Designing an antibody Fv against a phage head-tail adaptor

A serine, paired with a glycine in a short loop between two strands, is the landmark of this site on the target, a phage head-tail adaptor. Beside it lie helices bearing aromatic, polar and charged side chains. All structures and binding effects described here are computed, and none is measured in a laboratory.

Target sequence: MDKSEIKLRREQALKHYNIWLEAEMAVATSQSYTIGSRSLTRANLSEIREQQKYWRKEIDRLDTIDNYKGRNRTYIAVPRDI

Starting Fv: VH: EVQLQQSGAELVRAGSSVKMSCKASGYTFTKYGMNWVKQRPGQGLEWIGYIEPENGDTKYNEKFKGKTTLTVDKSSSTAYMQLRSLTSEDSAVYFCARMGSFLDSPGFDYWGQGTTLTVSS VL: DISMTQGTSSLSARLGDRVTISCRASQDITGFLNWYQQKPDGTVSLLIYYANKLQSGVPSRFSGSGSGTDYSLTISTLEQEDIATYFCQQGLSSPVTFGGGTKLEIK

Predicted complex (target, then binder):
């Protein structure tokens, strides 16, 4: 995987992660959050948290690959949920 | 295995209503939402709406509001779509399609075989 | 509404060819892009979700790529059973919308 592809995948992973953070914030205040045909509510909080976890791990994985290619290692300030 | 078995082809007169079914098997019916999709020849695919089987909540494409009613029967694991005030524009193949979970495969992961509707004048 | 454009409505290729089908969204869909295959008998199945994730049971010759507004489906080595129409779909915004389809034929 070349460096331009790593950067592209990382940017997309970060966008996904941020969408799932927005979803959690909405359901935590008793609102719903719509993605595609589906509306998420507080009943879906575990699924939302699993998606946040998945995309955080993907960002970390891509940062590890970039470091092995001799580039400066970049640790992004990903919002950390409690 | 997951299967969605749709009801048979329909030939109906313009102005009437029709109700078609989609019977699910091989999974917990109330755990996954159900989408409905219209396909006219040469016009591709259009999303009609979505129903949550657990509580019956629906979301419709605005284009199909007033035309369409989505329902479920949890005891028979069957989703239904009713179309009213039929015109020739409603002649199409109609699919039910299961909504995958965001943990697995968040597309329409399983489709019924389609129900052909022909509206005659 | 987000419109989805598949620039090619029909495509002919030979067995063993590498085939790429394109799809463009009218706005950024952040990788919420699915690909479906419709066989000549009308059967529809999910191939790719999240732009590049392979659905379980789908042959590894299928792959997806792209980001933002531009996406593609690639068949690395075309086989007879790949005769079908391929649809992209955005899964970000309601209403979900599909591309017009690309019919793949073997010449």
């Amino acid at each position: 995987m070349d460096k331009s592809e790593i950067k592209l995948r990382r940017e997309q992973a970060l966008k996904h992660y941020n969408i799932w953070l927005e979803a959690e914030m909405a359901v935590a205040t008793s609102q719903s959050y719509t993605i595609g045909s589906r509306s998420l509510t507080r009943a879906n909080l575990s699924e939302i948290r699993e998606q946040q976890k998945y995309w955080r791990k993907e960002i970390d994985r891509l940062d590890t690959i970039d470091n092995y290619k001799g580039r400066n290692r970049t640790y992004i300030a990903v919002p950390r949920d409690i | 295995e997951v299967q969605l078995q749709q009801s048979g082809a329909e030939l109906v007169r313009a102005g009437s209503s029709v109700k078609m079914s989609c019977k699910a098997s091989g999974y917990t019916f109330t755990k996954y939402g159900m989408n409905w999709v219209k396909q006219r020849p040469g016009q591709g695919l259009e999303w009609i709406g979505y129903i949550e089987p657990e509580n019956g909540d629906t979301k419709y494409n605005e284009k199909f509001k007033g035309k369409t009613t989505l329902t479920v029967d949890k005891s028979s694991s069957t989703a239904y779509m009713q179309l009213r005030s039929l015109t020739s524009e409603d002649s199409a193949v109609y699919f039910c399609a299961r909504m995958g979970s965001f943990l697995d495969s968040p597309g329409f992961d399983y489709w019924g075989q389609g129900t052909t509707l022909t509206v005659s004048s | 509404d987000i419109s989805m454009t598949q620039g090619t409505s029909s495509l002919s290729a030979r067995l063993g060819d590498r085939v790429t089908i394109s799809c463009r969204a009218s706005q950024d869909i952040t990788g919420f892009l699915n690909w479906y295959q419709q066989k000549p008998d009308g059967t529809v199945s999910l191939l790719i979700y999240y732009a590049n994730k392979l659905q379980s049971g789908v042959p590894s010759r299928f792959s997806g790529s792209g980001s933002g507004t531009d996406y593609s489906l690639t068949i690395s080595t075309l086989e007879q059973e790949d005769i079908a129409t391929y649809f992209c779909q955005q899964g970000l915004s309601s209403p979900v919308t599909f591309g017009g389809g690309t019919k793949l034929e073997i010449k």

Numbering runs sequentially along each chain. Binder residues are marked heavy or light, and all others belong to the target. At the start, both antibody chains surround Gly36 and Ser37, heavy Phe102 nestles among Trp20, Ile35, Arg38 and their neighbours, and CDR-L1 and CDR-L2 lie along the helices.

Round 1 puts alanine in place of light Thr30 and tryptophan in place of light Leu92. The predicted outcome for engagement of the target is a loss. The threonine rests on Lys15 and bonds to His16 through its backbone, while the leucine's backbone pairs with that of Gly36. The variant cannot be placed reliably on the target, so contacts offer no explanation. The starting design remains the current lead.

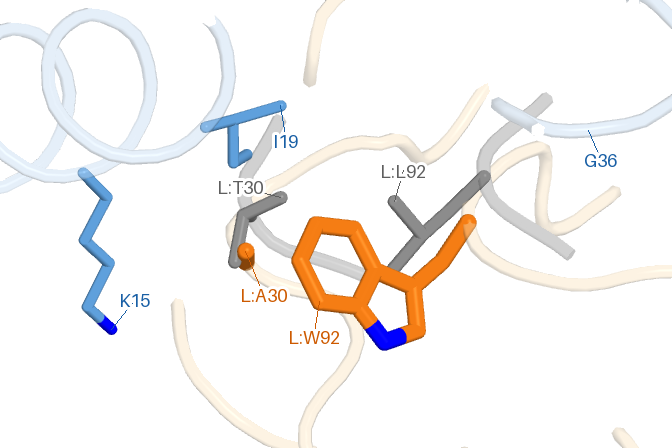
Tryptophan in place of light Leu92 and alanine in place of light Thr30, with old side chains gray, new ones orange, and target Lys15, Ile19 and Gly36 blue. Throughout, dashed lines are the polar contacts of just the one model drawn; only those that persist from model to model count as bonds in the text.

Round 2 tries asparagine in place of both heavy Tyr50 and light Thr30. Basically, the pair pushes predicted binding neither up nor down. Heavy Asn50 touches Ser37 as the tyrosine does and adds a hydrogen bond to its backbone, while light Asn30 preserves the threonine's contacts. Even a new salt bridge from heavy Glu52 to Arg38 brings no net gain, and neither substitution is kept.

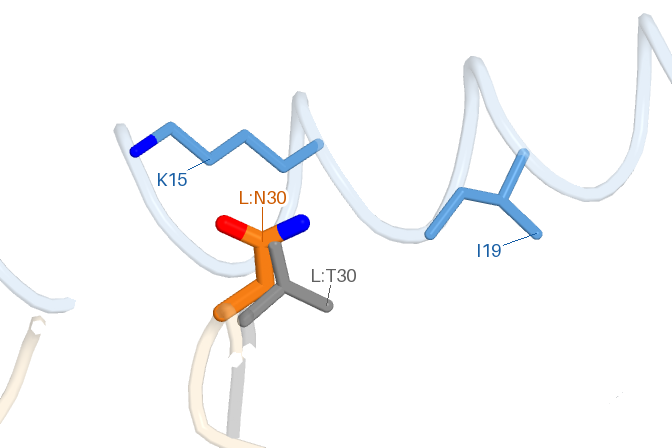
Asparagine in place of light Thr30, with target Lys15 and Ile19.

Round 3 brings tyrosine in place of light Asn52, asparagine in place of light Lys53 and aspartate in place of light Gly91. This variant is predicted to bind the target better. In CDR-L2, light Asn52 only grazes Gln12, whereas the tyrosine hydrogen-bonds to it and lies against Arg9. Framework residues light Gly68 and light Tyr71 also gain bonds to Gln12. These gains may outweigh the bonds that the other substitutions give up, to Tyr54 and Gly36, though no effect is isolated. All three carry forward.

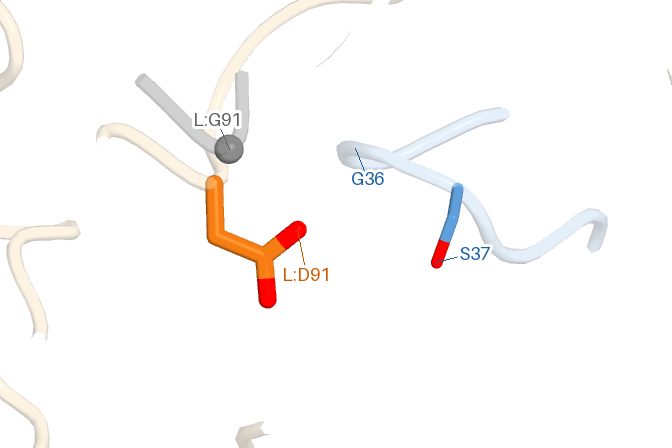
Aspartate in place of light Gly91, with target Gly36 and Ser37.

Round 4 tests aspartate in place of light Tyr52. The computed result is a loss of engagement. Despite its complementary charge, aspartate hardly reaches Arg9, and Gln12 loses its bonds to this position, light Gly68 and light Tyr71. A broad ring seems to suit the arginine better than a short acid does. The tyrosine stays.

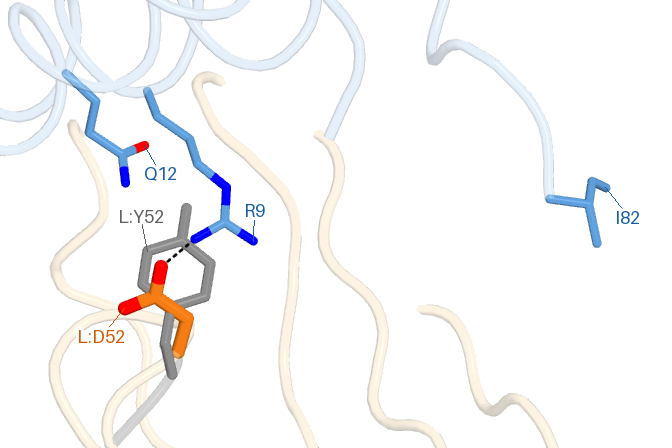
Aspartate in place of light Tyr52, with target Arg9, Gln12 and Ile82.

Round 5 puts leucine in place of light Tyr50 and alanine in place of light Ser93. Together they push predicted binding upward. The tyrosine presses on His16 and Trp55 and bonds to Gln51, while leucine merely brushes those rings. Light position 93 stays at the fringe of Gly36. Heavy Leu103 gains contact with Glu47 and heavy Phe102 loses Leu40, which does not readily explain the improvement. Both substitutions join the current lead.

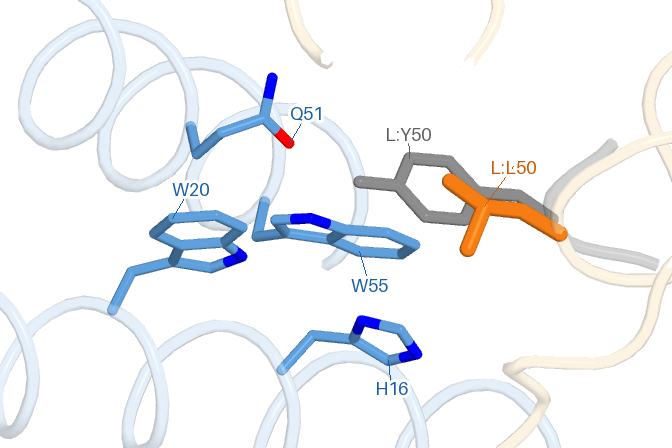
Leucine in place of light Tyr50, with target His16, Trp20, Gln51 and Trp55.

Round 6 combines proline in place of heavy Phe102, alanine in place of heavy Leu103 and tyrosine in place of light Ala93. The variant is expected to bind worse. In CDR-H3, proline still meets Trp20, Arg38, Glu47 and Gln51 but loses the backbone bond to Glu47, plausibly because it has no amide hydrogen. Alanine gives up the leucine's contact with Glu47 and Glu50, and the tyrosine only skims Gly36. The blame cannot be apportioned, and all are dropped.

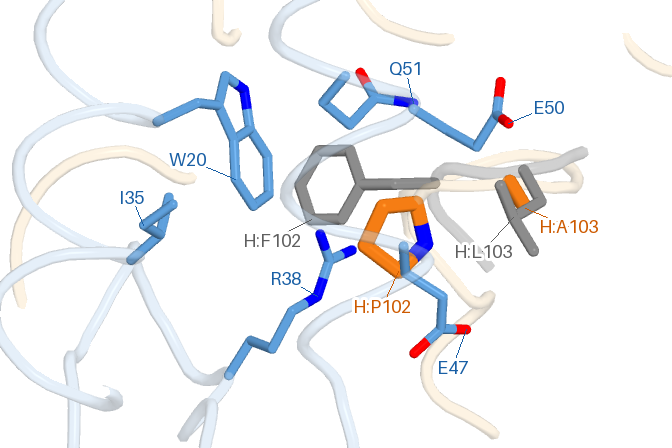
Proline in place of heavy Phe102 and alanine in place of heavy Leu103, with target Trp20, Ile35, Arg38, Glu47, Glu50 and Gln51.

Round 7 tries tyrosine in place of heavy Asn35 and valine in place of light Phe32. The outcome for modelled engagement is a decline. The tyrosine, in CDR-H1, retains a hydrogen bond to Ser37. Valine scarcely reaches His16, whereas the phenylalanine spans His16, Ile19 and Ile35. Losing that nonpolar cover is one plausible cause, and crowding near Ser37, where contacts rearrange, is another. The current lead stands.

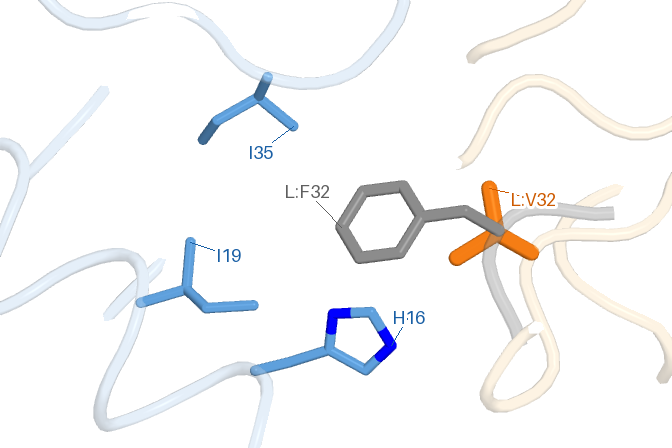
Valine in place of light Phe32, with target His16, Ile19 and Ile35.

Round 8 brings methionine in place of light Thr30 and tryptophan in place of light Asn53. Basically, these push computed binding downward. Methionine keeps the threonine's contacts and extends to Ile19, but tryptophan engages Tyr54 no more than asparagine does. Light Tyr71 loses its bond to Gln12 and heavy Leu103 comes off Glu47, which may cost more than the added packing returns. Neither is retained.

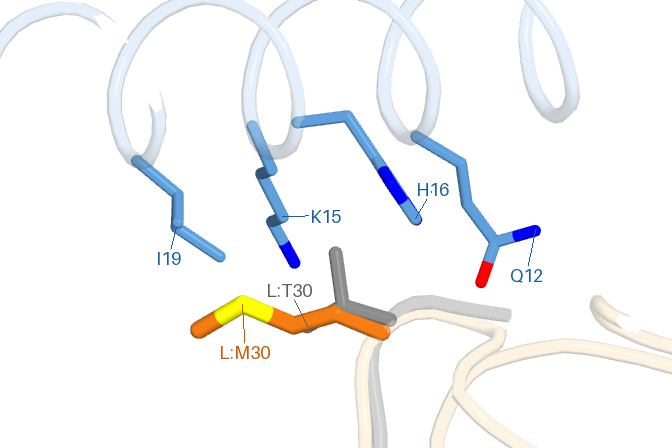
Methionine in place of light Thr30, with target Gln12, Lys15, His16 and Ile19.

Round 9 puts glycine in place of both heavy Leu103 and light Leu92. This variant binds the target better in the prediction. Heavy Gly103 gives up contact with Glu47 and Glu50, but neighbouring heavy Phe102 regains Ile35. Light Gly92 keeps the backbone bond to Gly36, which needs no side chain. Glycine may let the CDR loops settle more comfortably, even though heavy-chain contacts with Thr34, Ser37 and Arg38 lapse. The pair carries forward.

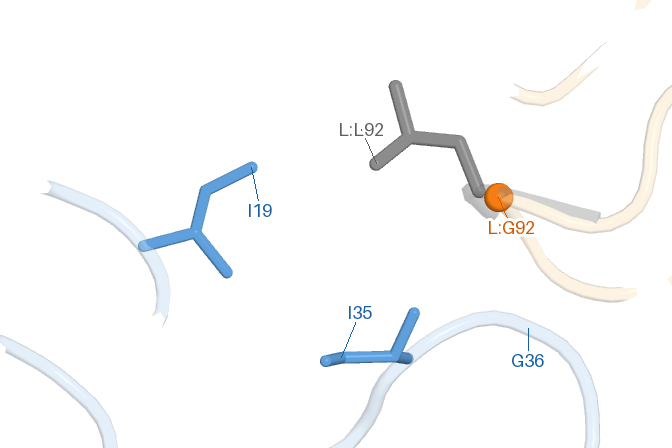
Glycine in place of light Leu92, with target Ile19, Ile35 and Gly36.

Round 10 tests alanine in place of light Thr30 and threonine in place of light Tyr52. The predicted effect on engagement is a loss. Alanine holds the backbone bond to His16 but lets go of Lys15. The new threonine makes no lasting contact, so the packing against Arg9 and the bonds around Gln12 disappear. The resemblance to round 4 suggests that the missing ring contributes. Both are set aside.

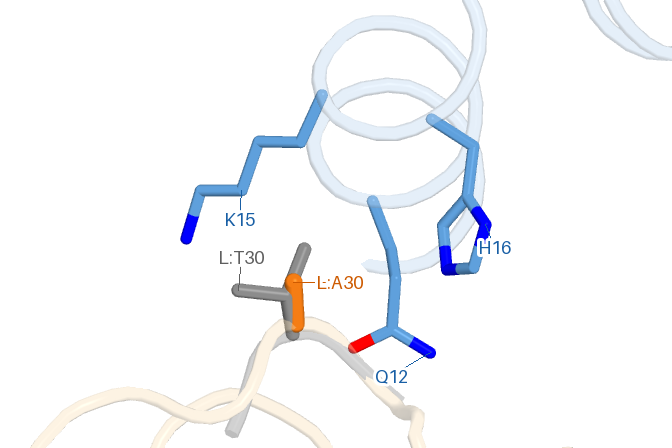
Alanine in place of light Thr30, with target Gln12, Lys15 and His16.

Round 11 tries glycine in place of heavy Asn35. The substitution moves modelled binding upward. By now the asparagine only grazes Ser37, and glycine has no stable contact of its own. However, heavy Tyr50 and light Asp91 gain hydrogen bonds to the Ser37 backbone, and the aspartate closes against Gly36 as light Gly92 loses its bond there. Removing the side chain probably gives the target loop room to reseat. This becomes the current lead.

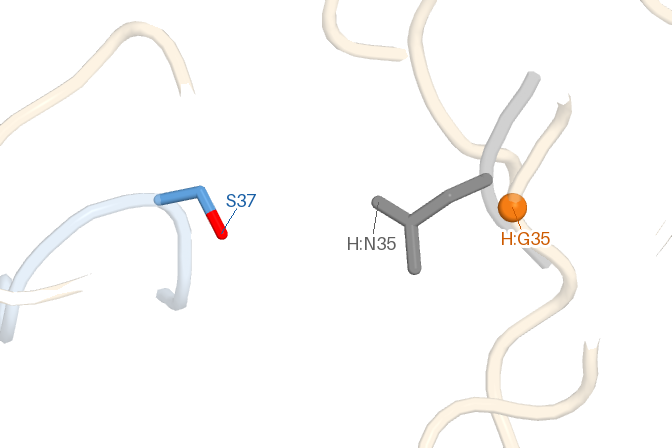
Glycine in place of heavy Asn35, with target Ser37.

Round 12 puts lysine in place of heavy Tyr50 and phenylalanine in place of light Tyr52. The variant is predicted to bind about the same. Lysine preserves the bond to the Ser37 backbone without the ring's packing, and phenylalanine stays against Arg9 without bonding to Gln12. The ring at light position 52 may therefore matter more than its hydroxyl, although a new bond from heavy Lys59 to Gly36 could mask a cost. Both tyrosines stay.

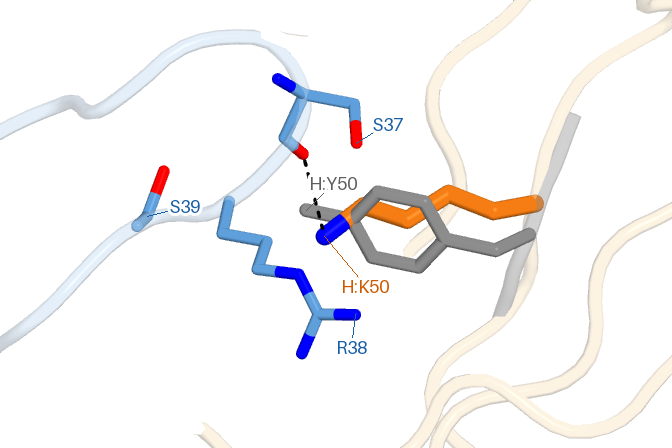
Lysine in place of heavy Tyr50, with target Ser37, Arg38 and Ser39.

Round 13 tests proline in place of heavy Gly103. The outcome for computed engagement is a large loss. Neither residue has much direct contact with the target, but with proline next door, heavy Phe102 loses Ile35 and its backbone bond to Gln51. Proline's restricted backbone probably denies CDR-H3 the shape that seats the phenylalanine. Glycine is retained.

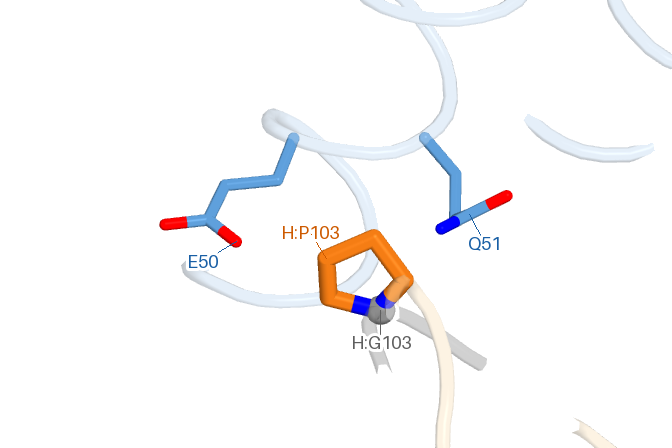
Proline in place of heavy Gly103, with target Glu50 and Gln51.

Round 14 combines alanine in place of light Gly31, serine in place of light Tyr52 and lysine in place of light Gly92. Together they push predicted binding sharply downward. Alanine loses the glycine's backbone bond to Gln12, and serine abandons both Arg9 and Gln12. Lysine restores a backbone bond to Gly36, but heavy Tyr50 and light Asp91 loosen their hold on that loop. Disturbing helix and loop at once may explain the size of the drop. None is kept.

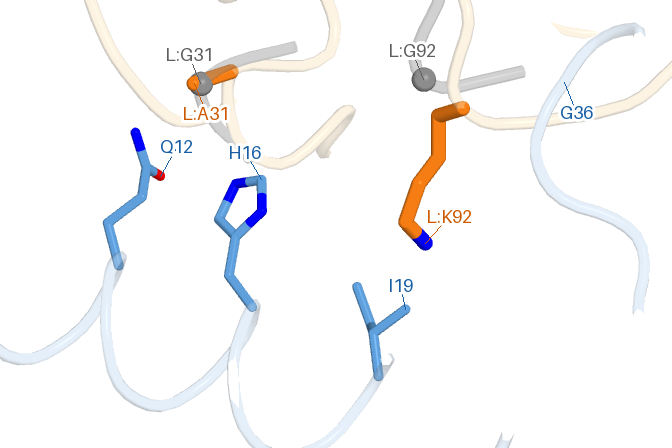
Alanine in place of light Gly31 and lysine in place of light Gly92, with target Gln12, His16, Ile19 and Gly36.

Round 15 tries methionine in place of light Leu50. This variant is expected to bind about as well as the current lead. Both side chains only skim His16 and Trp55, suggesting that either medium-sized nonpolar residue serves. Light Thr30 picks up packing against His16 to no evident benefit, and leucine stays.

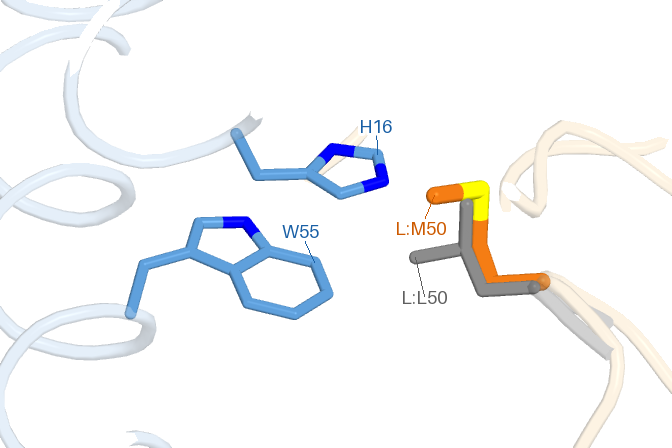
Methionine in place of light Leu50, with target His16 and Trp55.

Round 16 brings phenylalanine in place of both heavy Ser101 and light Tyr52, with leucine in place of light Ala93. The predicted outcome is a large loss of engagement. Where the serine hardly meets the target, heavy Phe101 lies against Trp20, Arg38 and Leu40, while heavy Phe102 loses Ile35 and Arg38. The adjacent rings may compete for one surface. Light Phe52, tolerated in round 12, still covers Arg9, and light Leu93 remains peripheral, but neither can be ruled out. All three are discarded.

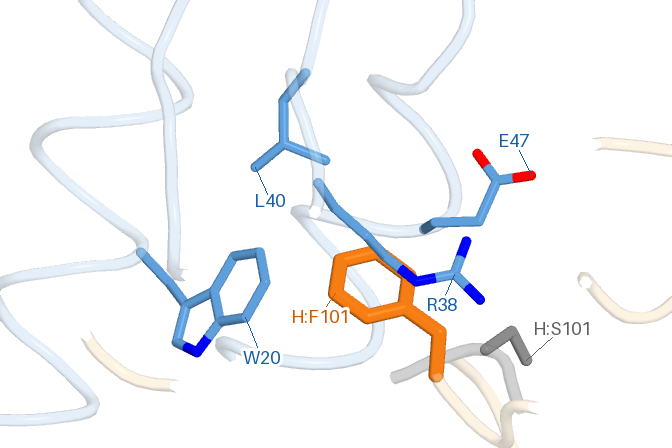
Phenylalanine in place of heavy Ser101, with target Trp20, Arg38, Leu40 and Glu47.

The best design overall is the lead from round 11, predicted to bind far better than the start, with a confidently modelled interface. It carries heavy Gly35 and Gly103, and light Leu50, Tyr52, Asn53, Asp91, Gly92 and Ala93.

Final Fv: VH: EVQLQQSGAELVRAGSSVKMSCKASGYTFTKYGMGWVKQRPGQGLEWIGYIEPENGDTKYNEKFKGKTTLTVDKSSSTAYMQLRSLTSEDSAVYFCARMGSFGDSPGFDYWGQGTTLTVSS VL: DISMTQGTSSLSARLGDRVTISCRASQDITGFLNWYQQKPDGTVSLLIYLAYNLQSGVPSRFSGSGSGTDYSLTISTLEQEDIATYFCQQDGASPVTFGGGTKLEIK

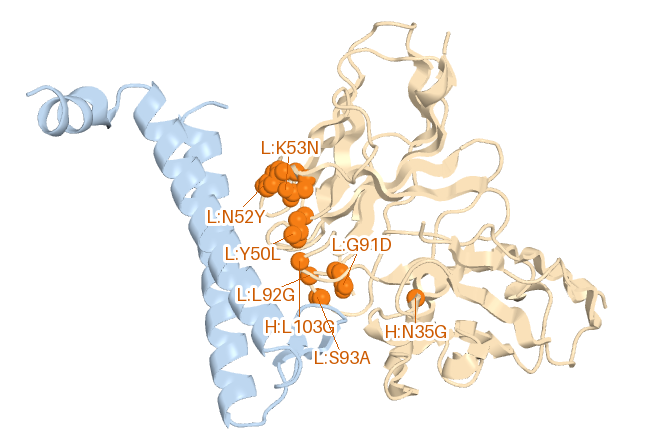
The whole final complex, with the target pale blue, the binder pale orange and side chains that differ from the start as orange spheres.

Against this target, the predictions favor aromatic side chains at light 52 beside Arg9 and Gln12, at light 32 across His16, Ile19 and Ile35, and at heavy 102 among Trp20, Ile35, Arg38 and Gln51. Only the first is tested alone. Light Asp28 and light Thr30 supply a salt bridge and packing at Lys15.

Around Gly36 and Ser37, the predictions favor space and hydrogen-bonding partners, with glycine at heavy 35 and with heavy Tyr50 and light Asp91 reaching the serine's backbone. They also favor a flexible glycine at heavy 103, and accept leucine or methionine at light 50. They argue against proline in this stretch of CDR-H3, short polar residues at light 52 and, less certainly, added bulk at heavy 35 or heavy 101.